Researcher: An arginine of the target sits against the starting nanobody's CDR3, within reach of both polar and greasy side chains. The target is dephospho-CoA kinase from Ezakiella.

Target sequence: MKPKKIVITGKIGSGKSSFINILKDKGQFELRSADDDAKEIISNNINEIQEITNRICGEGINYREVFFKNKELKREIEDLVYHKLYNFYASIESDKDIFFEIPLYFESIEIANKCGFIPDEVIYINVNKDIRYKRLKDSRKMTDQDIIDRDKYFVSDEFARENAHTIIDNNESLERFQERIIEYLDKKYKILN

Starting nanobody: QVQLQESGGGLVQAGDSLRLSCTTSGSTFSNYYFGWFRQAPGEEREFGASIDSDGNTNYADSVKGRFTISRDNAKNTVYLQMNSLKAEDTAVYYCAAATAYSWLLVGKFDYWGQGTQVTVSS

Backbone model:
Amino acid sequence: MKPKKIVITGKIGSGKSSFINILKDKGQFELRSADDDAKEIISNNINEIQEITNRICGEGINYREVFFKNKELKREIEDLVYHKLYNFYASIESDKDIFFEIPLYFESIEIANKCGFIPDEVIYINVNKDIRYKRLKDSRKMTDQDIIDRDKYFVSDEFARENAHTIIDNNESLERFQERIIEYLDKKYKILN
Amino acid sequence: QVQLQESGGGLVQAGDSLRLSCTTSGSTFSNYYFGWFRQAPGEEREFGASIDSDGNTNYADSVKGRFTISRDNAKNTVYLQMNSLKAEDTAVYYCAAATAYSWLLVGKFDYWGQGTQVTVSS
């Protein structure tokens, strides 16, 4: 039976890290973080990023100084990074099922499709807005405006629920969320205790 | 989860130096971008300095040449060395963090500390 590729996605503060920690504890899965892998892609492709910066912003301008100030540059670098990320993810061979933590999966799905990264399952971690806001303010000290600005980059909960294969709610205690994750894993996978 | 805790604030005289520390707990420190922000009463939170995961720094014009941000990955700590302090530097100083992925896509910090008060008397 061919190992599966599974995406875990959700808005900021949804609990993706708790899911990943449970997967780590089981020890039978391969795990990938888009955050970590994007960092490596940027580090390994500095020359190409600088060439793009030279073309858009002028010769001799360091991309780090202008990246967040120039929308065209930002889009081109993001496009480069997403293409390299999803080409890599599409090419991975493993004898284990692979879980990919991709916070902006739905927002980048067109690039994923073009690169041939077609996961077997997309899991959406679903959290009510009021609960997520309280958690972010308590744990990350974000203001309401900080969270509103971040939420602009995510698809709606309705869209994500309609397009994900599996929805796991995280609206209660941490223990209840962990129970739901274990129930999901027991149903879908042979878990070695 | 990343939790951030600032320390080192206090009351100092104009012209003095002060070093703020921001310790992290939880996730991998080396993958994060960090920043220091400040907020005076009645004002919006203002960018001061940032440092990426490779150690590259950026500064607001108001603090450039007086403040230095640094990081010690072995100690999971970010520092803000503040020299030649002025009365207008009086504010609550906040440490902030973001992953490279989040920074690439949004350009904003996702995690904040509770803040430490710096008061500069003349």

Modeller: That arginine is R150. Numbering runs sequentially along each chain, without an antibody scheme. Mutated residues are always the nanobody's, and the partners they touch are the target's. None of these binders has been made or assayed, so every structure and binding effect is a prediction.

Researcher: N58 in CDR2 has no stable partner. Should I prioritize N58L for making?

Modeller: Yes, predicted binding rises. Leucine packs against E65, probably burying the carbon portion of that side chain. This variant becomes the baseline.

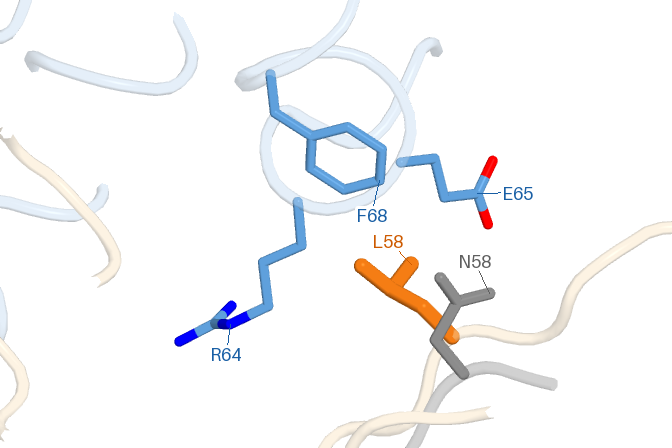
N58L near R64, E65 and F68, with the old side chain gray, the new one orange and target residues blue. The close-ups each come from a single predicted structure, whose polar contacts are dashed; a bond that most other predictions lack is treated as absent in the text.

Researcher: D110 in CDR3 rests on I12 and forms a salt bridge with R150. What is the expected affinity change for D110E?

Modeller: A decrease, so D110 stays. Glutamate keeps both contacts. Elsewhere, binder S53 and T99 gain interactions while binder D54 loses a salt bridge to R64. The longer side chain may shift the fit, but the contacts give no clear explanation.

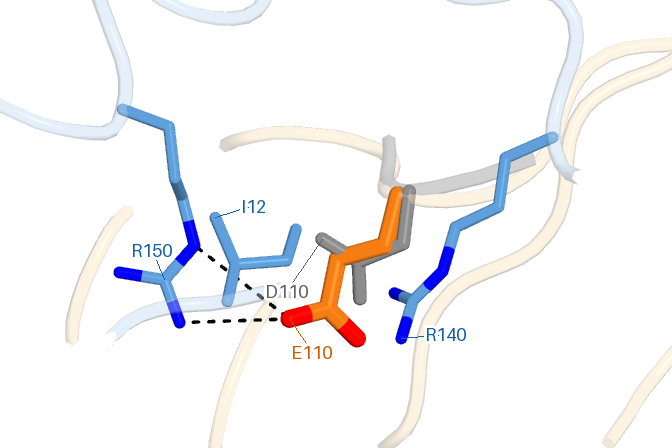
D110E beside the target's I12, R140 and R150.

Researcher: N31 in CDR1 touches K39, K108 in CDR3 leans on R150, and D110 pairs with R150. If the baseline acquires N31S, K108R and D110P, which way would binding move?

Modeller: Sharply downward, most likely, and no reliable pose emerges. Proline removes the acid and constrains the backbone, either of which could hurt, but the mutations can't be judged separately.

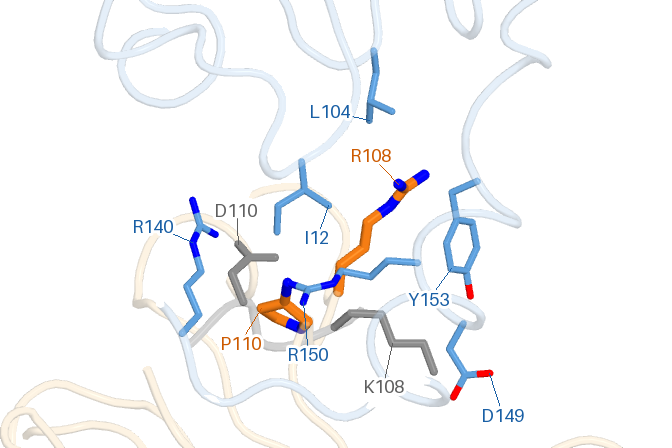
D110P and K108R with the target's I12, D149, R150 and Y153.

Researcher: T99 in CDR3 lies against D35, and K108 against R150. How do T99N and K108P affect the thermodynamic favourability of binding?

Modeller: It is predicted to fall steeply, again without a trustworthy pose. A proline might distort CDR3, though this pair doesn't isolate its effect.

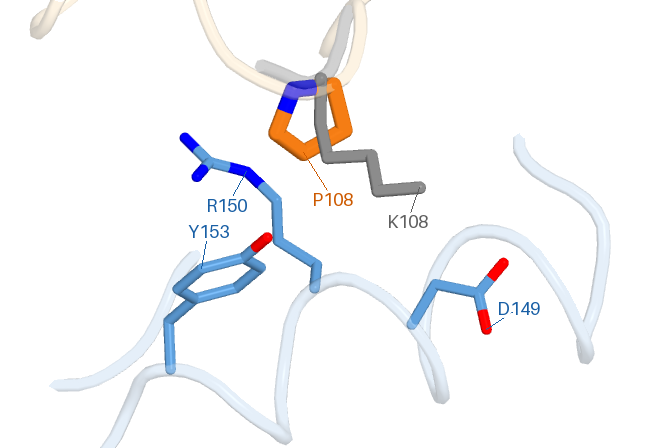
K108P laid onto the earlier design's pose, near D149, R150 and Y153.

Researcher: In CDR3, Y101 contacts the target's A34, D35, A38, P103 and L104, hydrogen-bonding to that leucine's backbone. L105 touches E78 and Y82, and its backbone bonds to K74. Should I prioritize Y101L with L105T?

Modeller: Yes, modelled binding improves, and both enter the baseline. L101 keeps A34, D35 and A38 and picks up Y82. T105 retains the K74 bond but now lies against the target's L104 and Y153. Binder N31 and D54 also gain hydrogen bonds, to D36 and S43, while a few other contacts lapse. The smaller side chains may together let the loop settle better.

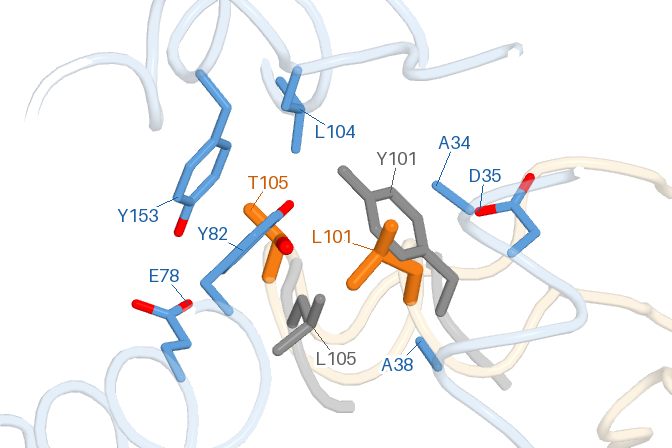
Y101L and L105T among the target's A34, D35, A38, Y82, L104 and Y153.

Researcher: L58 now covers R64 and E65, while T105 meets the target's K74, L104 and Y153. What affinity change is expected from restoring both starting residues, with L58N and T105L?

Modeller: A decrease, so the baseline holds. N58 only grazes its partners. L105 returns to E78 and Y82, and binder L101 loses Y82, suggesting that the two leucines compete for that ring. Either reversal could contribute.

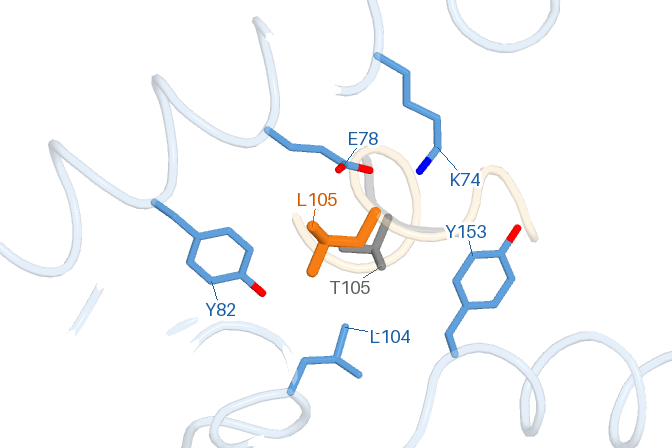
T105L with the target's K74, E78, Y82, L104 and Y153.

Researcher: A100 in CDR3 sits against K39. Suppose the baseline takes A100N: where does binding go?

Modeller: Downward, most likely. Asparagine still touches K39 but gains no hydrogen bond there. Binder T105 gains one to Y82, while binder D54 loses its bond to S43. I infer that a larger polar group fits this spot less comfortably.

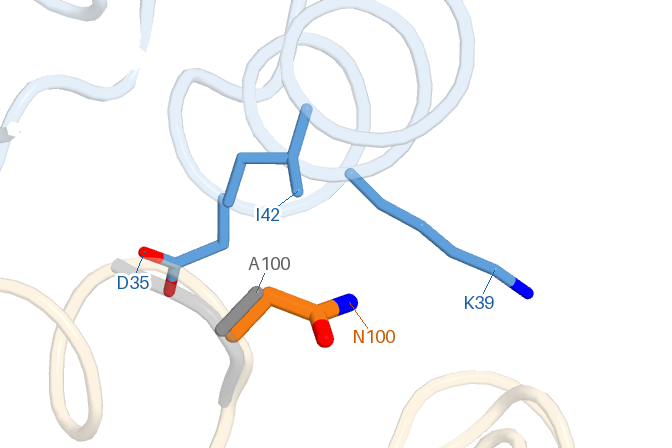
A100N near the target's D35, K39 and I42.

Researcher: Back to D110, with its I12 contact and R150 salt bridge. What does D110N do to the favourability of binding?

Modeller: It goes down in the prediction. Asparagine has nearly the same shape and keeps I12, but the salt bridge disappears. Since glutamate also falls short, the position seems to need both the negative charge and the short reach.

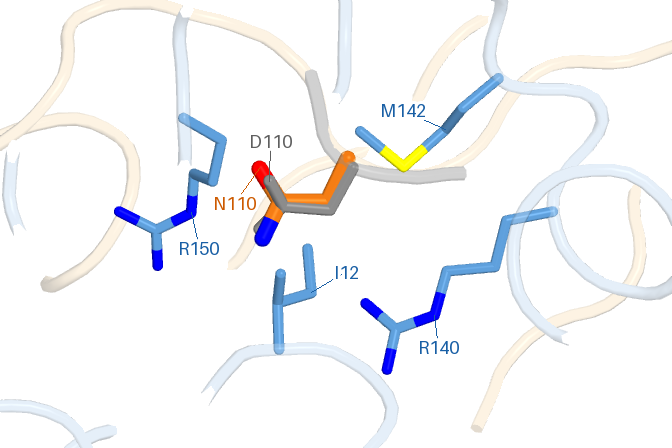
D110N beside the target's I12, R140, M142 and R150.

Researcher: T99 now hydrogen-bonds to D35 as well as lying against it. Is T99N alone worth prioritizing?

Modeller: No, predicted binding falls. Asparagine preserves both interactions, so the contacts don't explain the loss. Threonine's branched side chain may be better at holding the loop's shape.

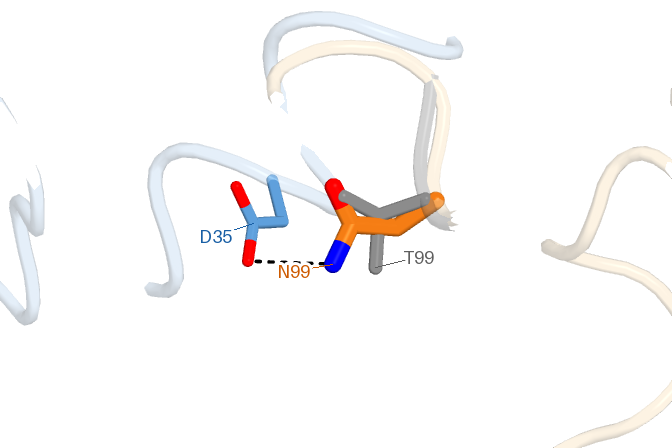
T99N with the target's D35.

Researcher: L101 contacts A34, D35, A38 and Y82, and V106 in CDR3 lies on R150 and Y153. What is the expected affinity change for L101Y with V106T?

Modeller: A large decrease. Tyrosine gives up A34 and reaches the target's P103 and L104, while threonine keeps valine's partners. The ring may be too bulky, or the new hydroxyl at 106 may be buried without a partner; this variant can't distinguish them.

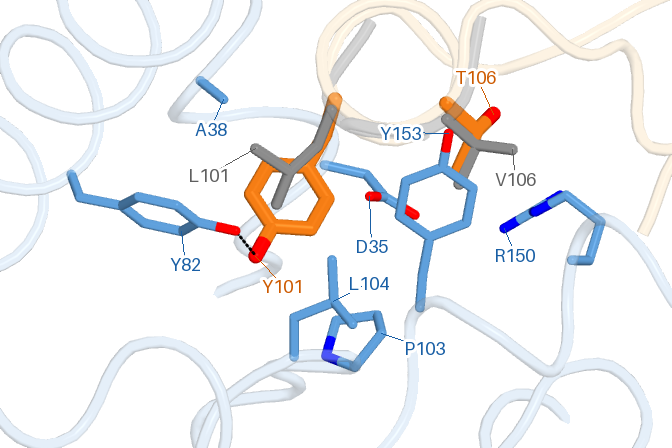
L101Y and V106T among the target's D35, A38, Y82, P103, L104, R150 and Y153.

Researcher: S53 in CDR2 touches K39. In CDR3, A98 has no lasting contact and S102 only brushes D35 and R150. If the baseline gains S53T, A98V and S102Q, which way would binding move?

Modeller: Upward, most likely, and all three are carried forward. T53 stays on K39, and V98 just reaches R150. Q102 hydrogen-bonds to both D35 and R150, with a backbone bond to R150 too. Binder S50 also gains a bond to R64, as binder N56 lets go of it. An amide can donate to an acid and accept from an arginine, which makes Q102 a plausible contributor, though the credit belongs to the set.

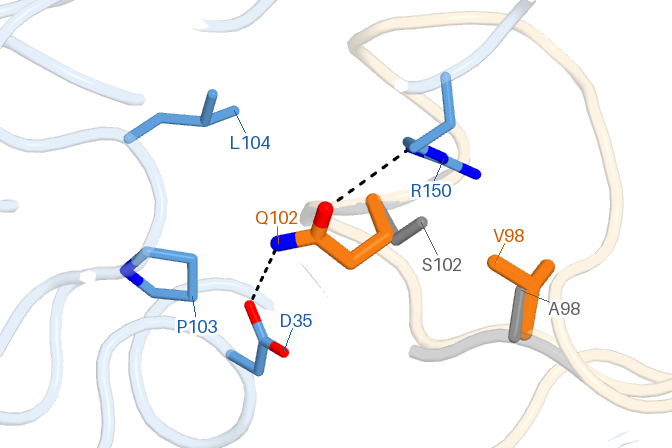
S102Q and A98V near the target's D35, P103, L104 and R150.

Researcher: The binder's own L104, in CDR3, nestles against F67, E78 and V81. K108 pairs with D149 and bonds through its backbone to R150, and D110 holds I12 and R150. How is favourability affected by L104F, K108H and D110Y?

Modeller: The computed drop is large, and no dependable pose remains. Rings replace both salt-bridging residues, and phenylalanine may crowd the leucine's niche. Any of these could be responsible.

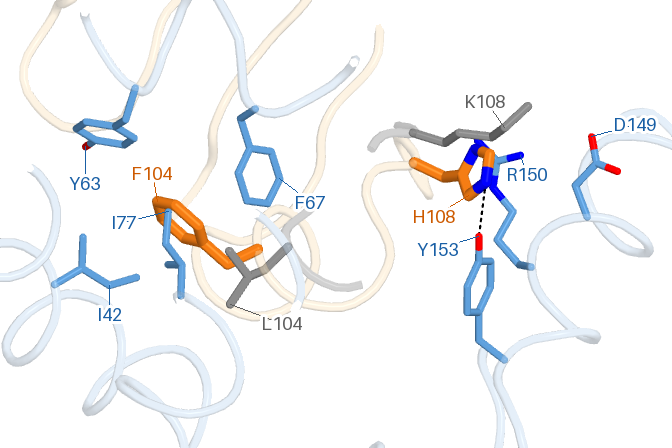
L104F and K108H with the target's I42, F67, I77, D149, R150 and Y153.

Researcher: G107 in CDR3 makes only glancing contact with F68. Should I prioritize G107T?

Modeller: There's no particular reason to. Predicted binding is about the same, so the baseline keeps glycine. Threonine does rest on F68, but that packing may be offset by losing glycine's backbone freedom.

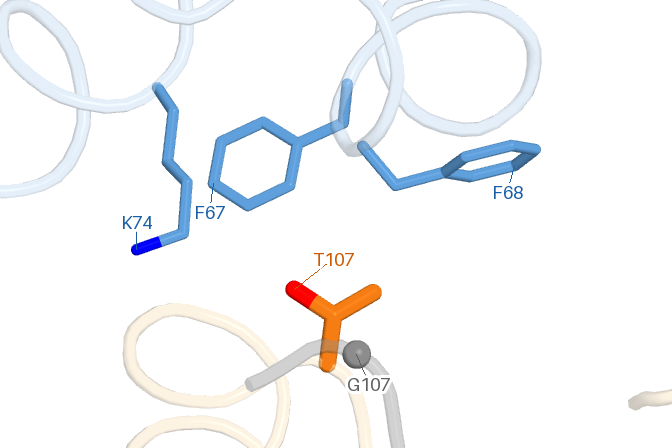
G107T near the target's F67, F68 and K74.

Researcher: In CDR2, S50 hydrogen-bonds to R64 and D54 to S43. What affinity change is expected for S50K with D54T?

Modeller: A large decrease, with no pose firm enough to read. Lysine would bring positive charge close to R64 just as CDR2 loses an acid. That is a plausible cause, but neither mutation is examined alone.

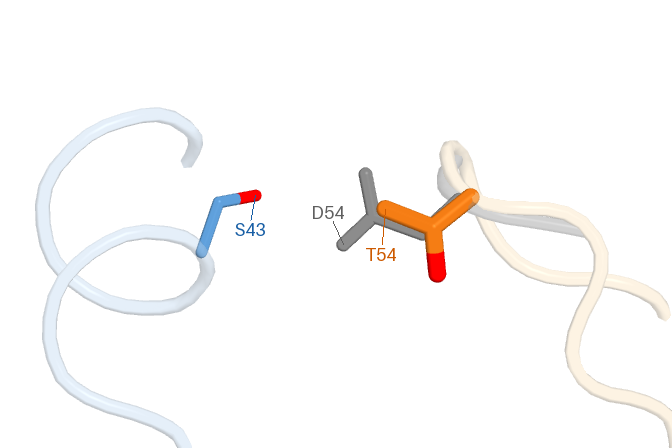
D54T laid onto the earlier design's pose, beside S43.

Researcher: D52 in CDR2 forms a salt bridge with R64, and L101 fills the space by A34, D35, A38 and Y82. With D52P and L101G added, where would binding head?

Modeller: Far downward, most likely. Proline touches R64 but can't pair with its charge, and glycine scarcely reaches D35 and A38. The bonds from binder S50 and D54 vanish too, although binder N31 gains one to K39. Lost charge pairing and an emptied pocket could both matter.

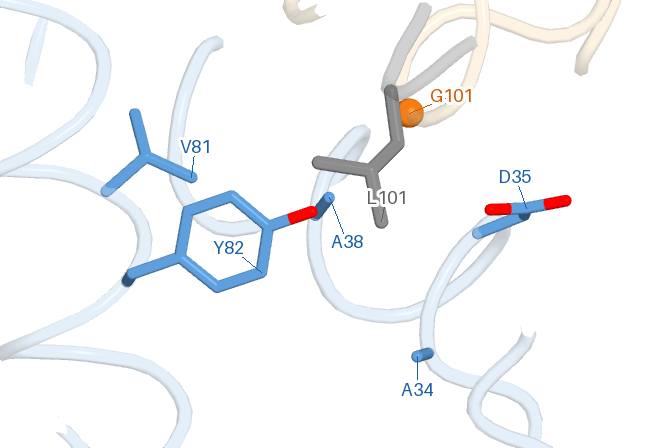
L101G among the target's A34, D35, A38, V81 and Y82.

Researcher: L58 lies on R64 and E65, binder L104 on F67, E78 and V81, and V106 on R150 and Y153. How do L58G, L104I and V106R affect the thermodynamics of binding?

Modeller: Binding is predicted to become much less favourable, and the pose is unresolved. Glycine removes a packing side chain, isoleucine changes the branching, and arginine would face the like charge of R150. Their shares of the loss are unknown.

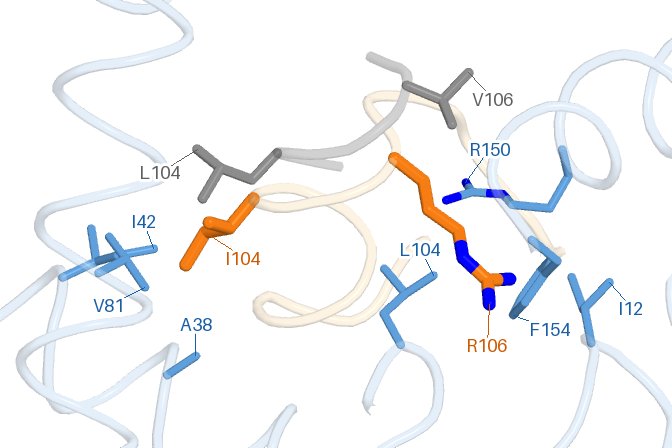
L104I and V106R laid onto the earlier design's pose, near the target's I42, V81, L104 and R150.

Researcher: Q102 links D35 and R150 through hydrogen bonds. Should Q102D be a priority?

Modeller: No, modelled binding weakens. Aspartate makes a salt bridge with R150 but puts negative charge next to D35, and binder S50 loses its bond to R64. Between opposite charges, a neutral amide apparently serves better than an acid that suits only one side.

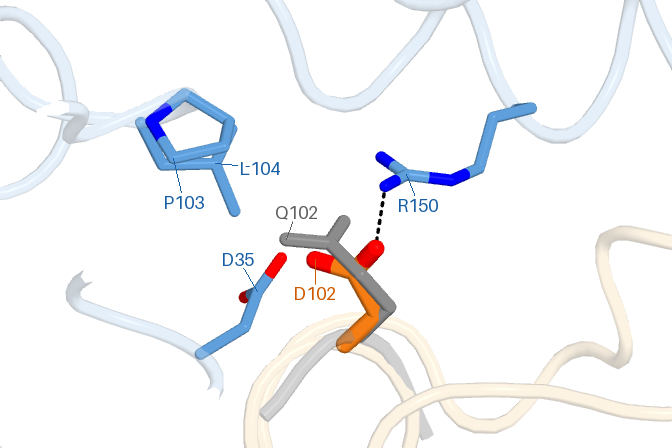
Q102D with the target's D35, P103, L104 and R150.

Researcher: L58 packs against R64 and E65, and D110 against I12 while pairing with R150. What is the expected affinity change for L58E with D110H?

Modeller: A large decrease. E58 turns away and merely skims F68 and K69, perhaps repelled by E65. H110 touches I12 and R150 without a salt bridge. Despite some new contacts elsewhere, the binder's framework R45 loses its salt bridge to D146, and binder S50 and Q102 lose bonds to R64 and D35. Both mutations may contribute.

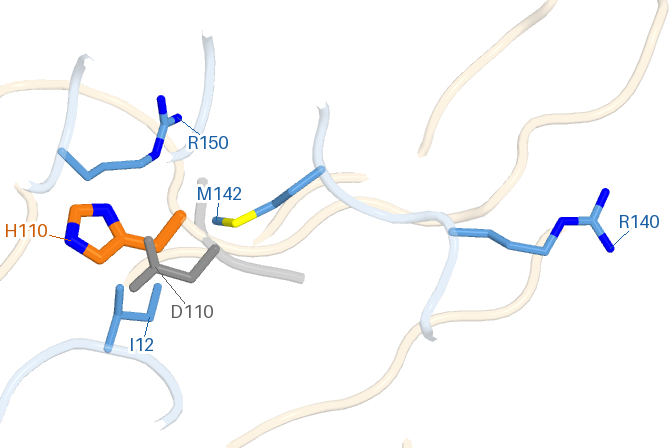
D110H beside the target's I12, R140, M142 and R150.

Researcher: Which design comes out best overall?

Modeller: The one carrying S53T, N58L, A98V, Y101L, S102Q and L105T. Its predicted binding is far better than the starting design's, and its interface is modelled with confidence.

Final nanobody: QVQLQESGGGLVQAGDSLRLSCTTSGSTFSNYYFGWFRQAPGEEREFGASIDTDGNTLYADSVKGRFTISRDNAKNTVYLQMNSLKAEDTAVYYCAAVTALQWLTVGKFDYWGQGTQVTVSS

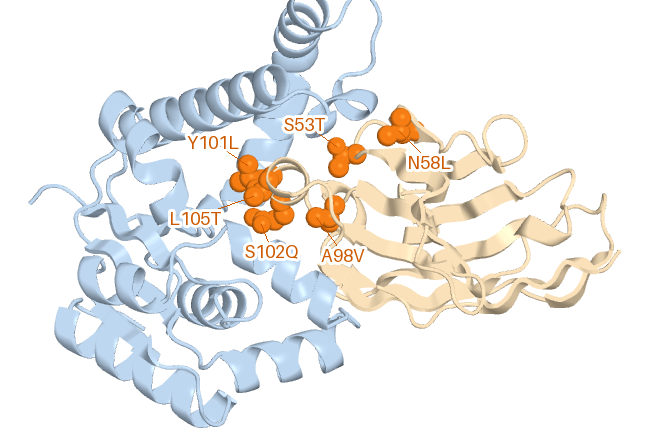
The whole final complex, target pale blue and binder pale orange, with side chains that differ from the start as orange spheres.

Researcher: What does this target want from a binder?

Modeller: Around R150, the predictions favor a short acid at binder position 110 and a neutral amide at 102 that also reaches D35. They favor leucine at 58 over R64 and E65, alanine at 100 and threonine at 99. Leucine at 101 with threonine at 105 is favored as a pair.

The best model also uses the binder's W103, L104 and V106 for hydrophobic packing, its D52 against R64 and its K108 against D149, though no variant isolates their value. From the framework, binder R45 pairs with D146 and binder W112 bonds to the backbone of R140.

The predictions argue against lengthening or neutralizing the acid at 110 and against placing an acid beside D35. Prolines at the interface, and glycines in place of packing leucines, appear only in combinations predicted to bind far worse, so they warrant caution. An added contact alone, as at 107, need not improve predicted binding.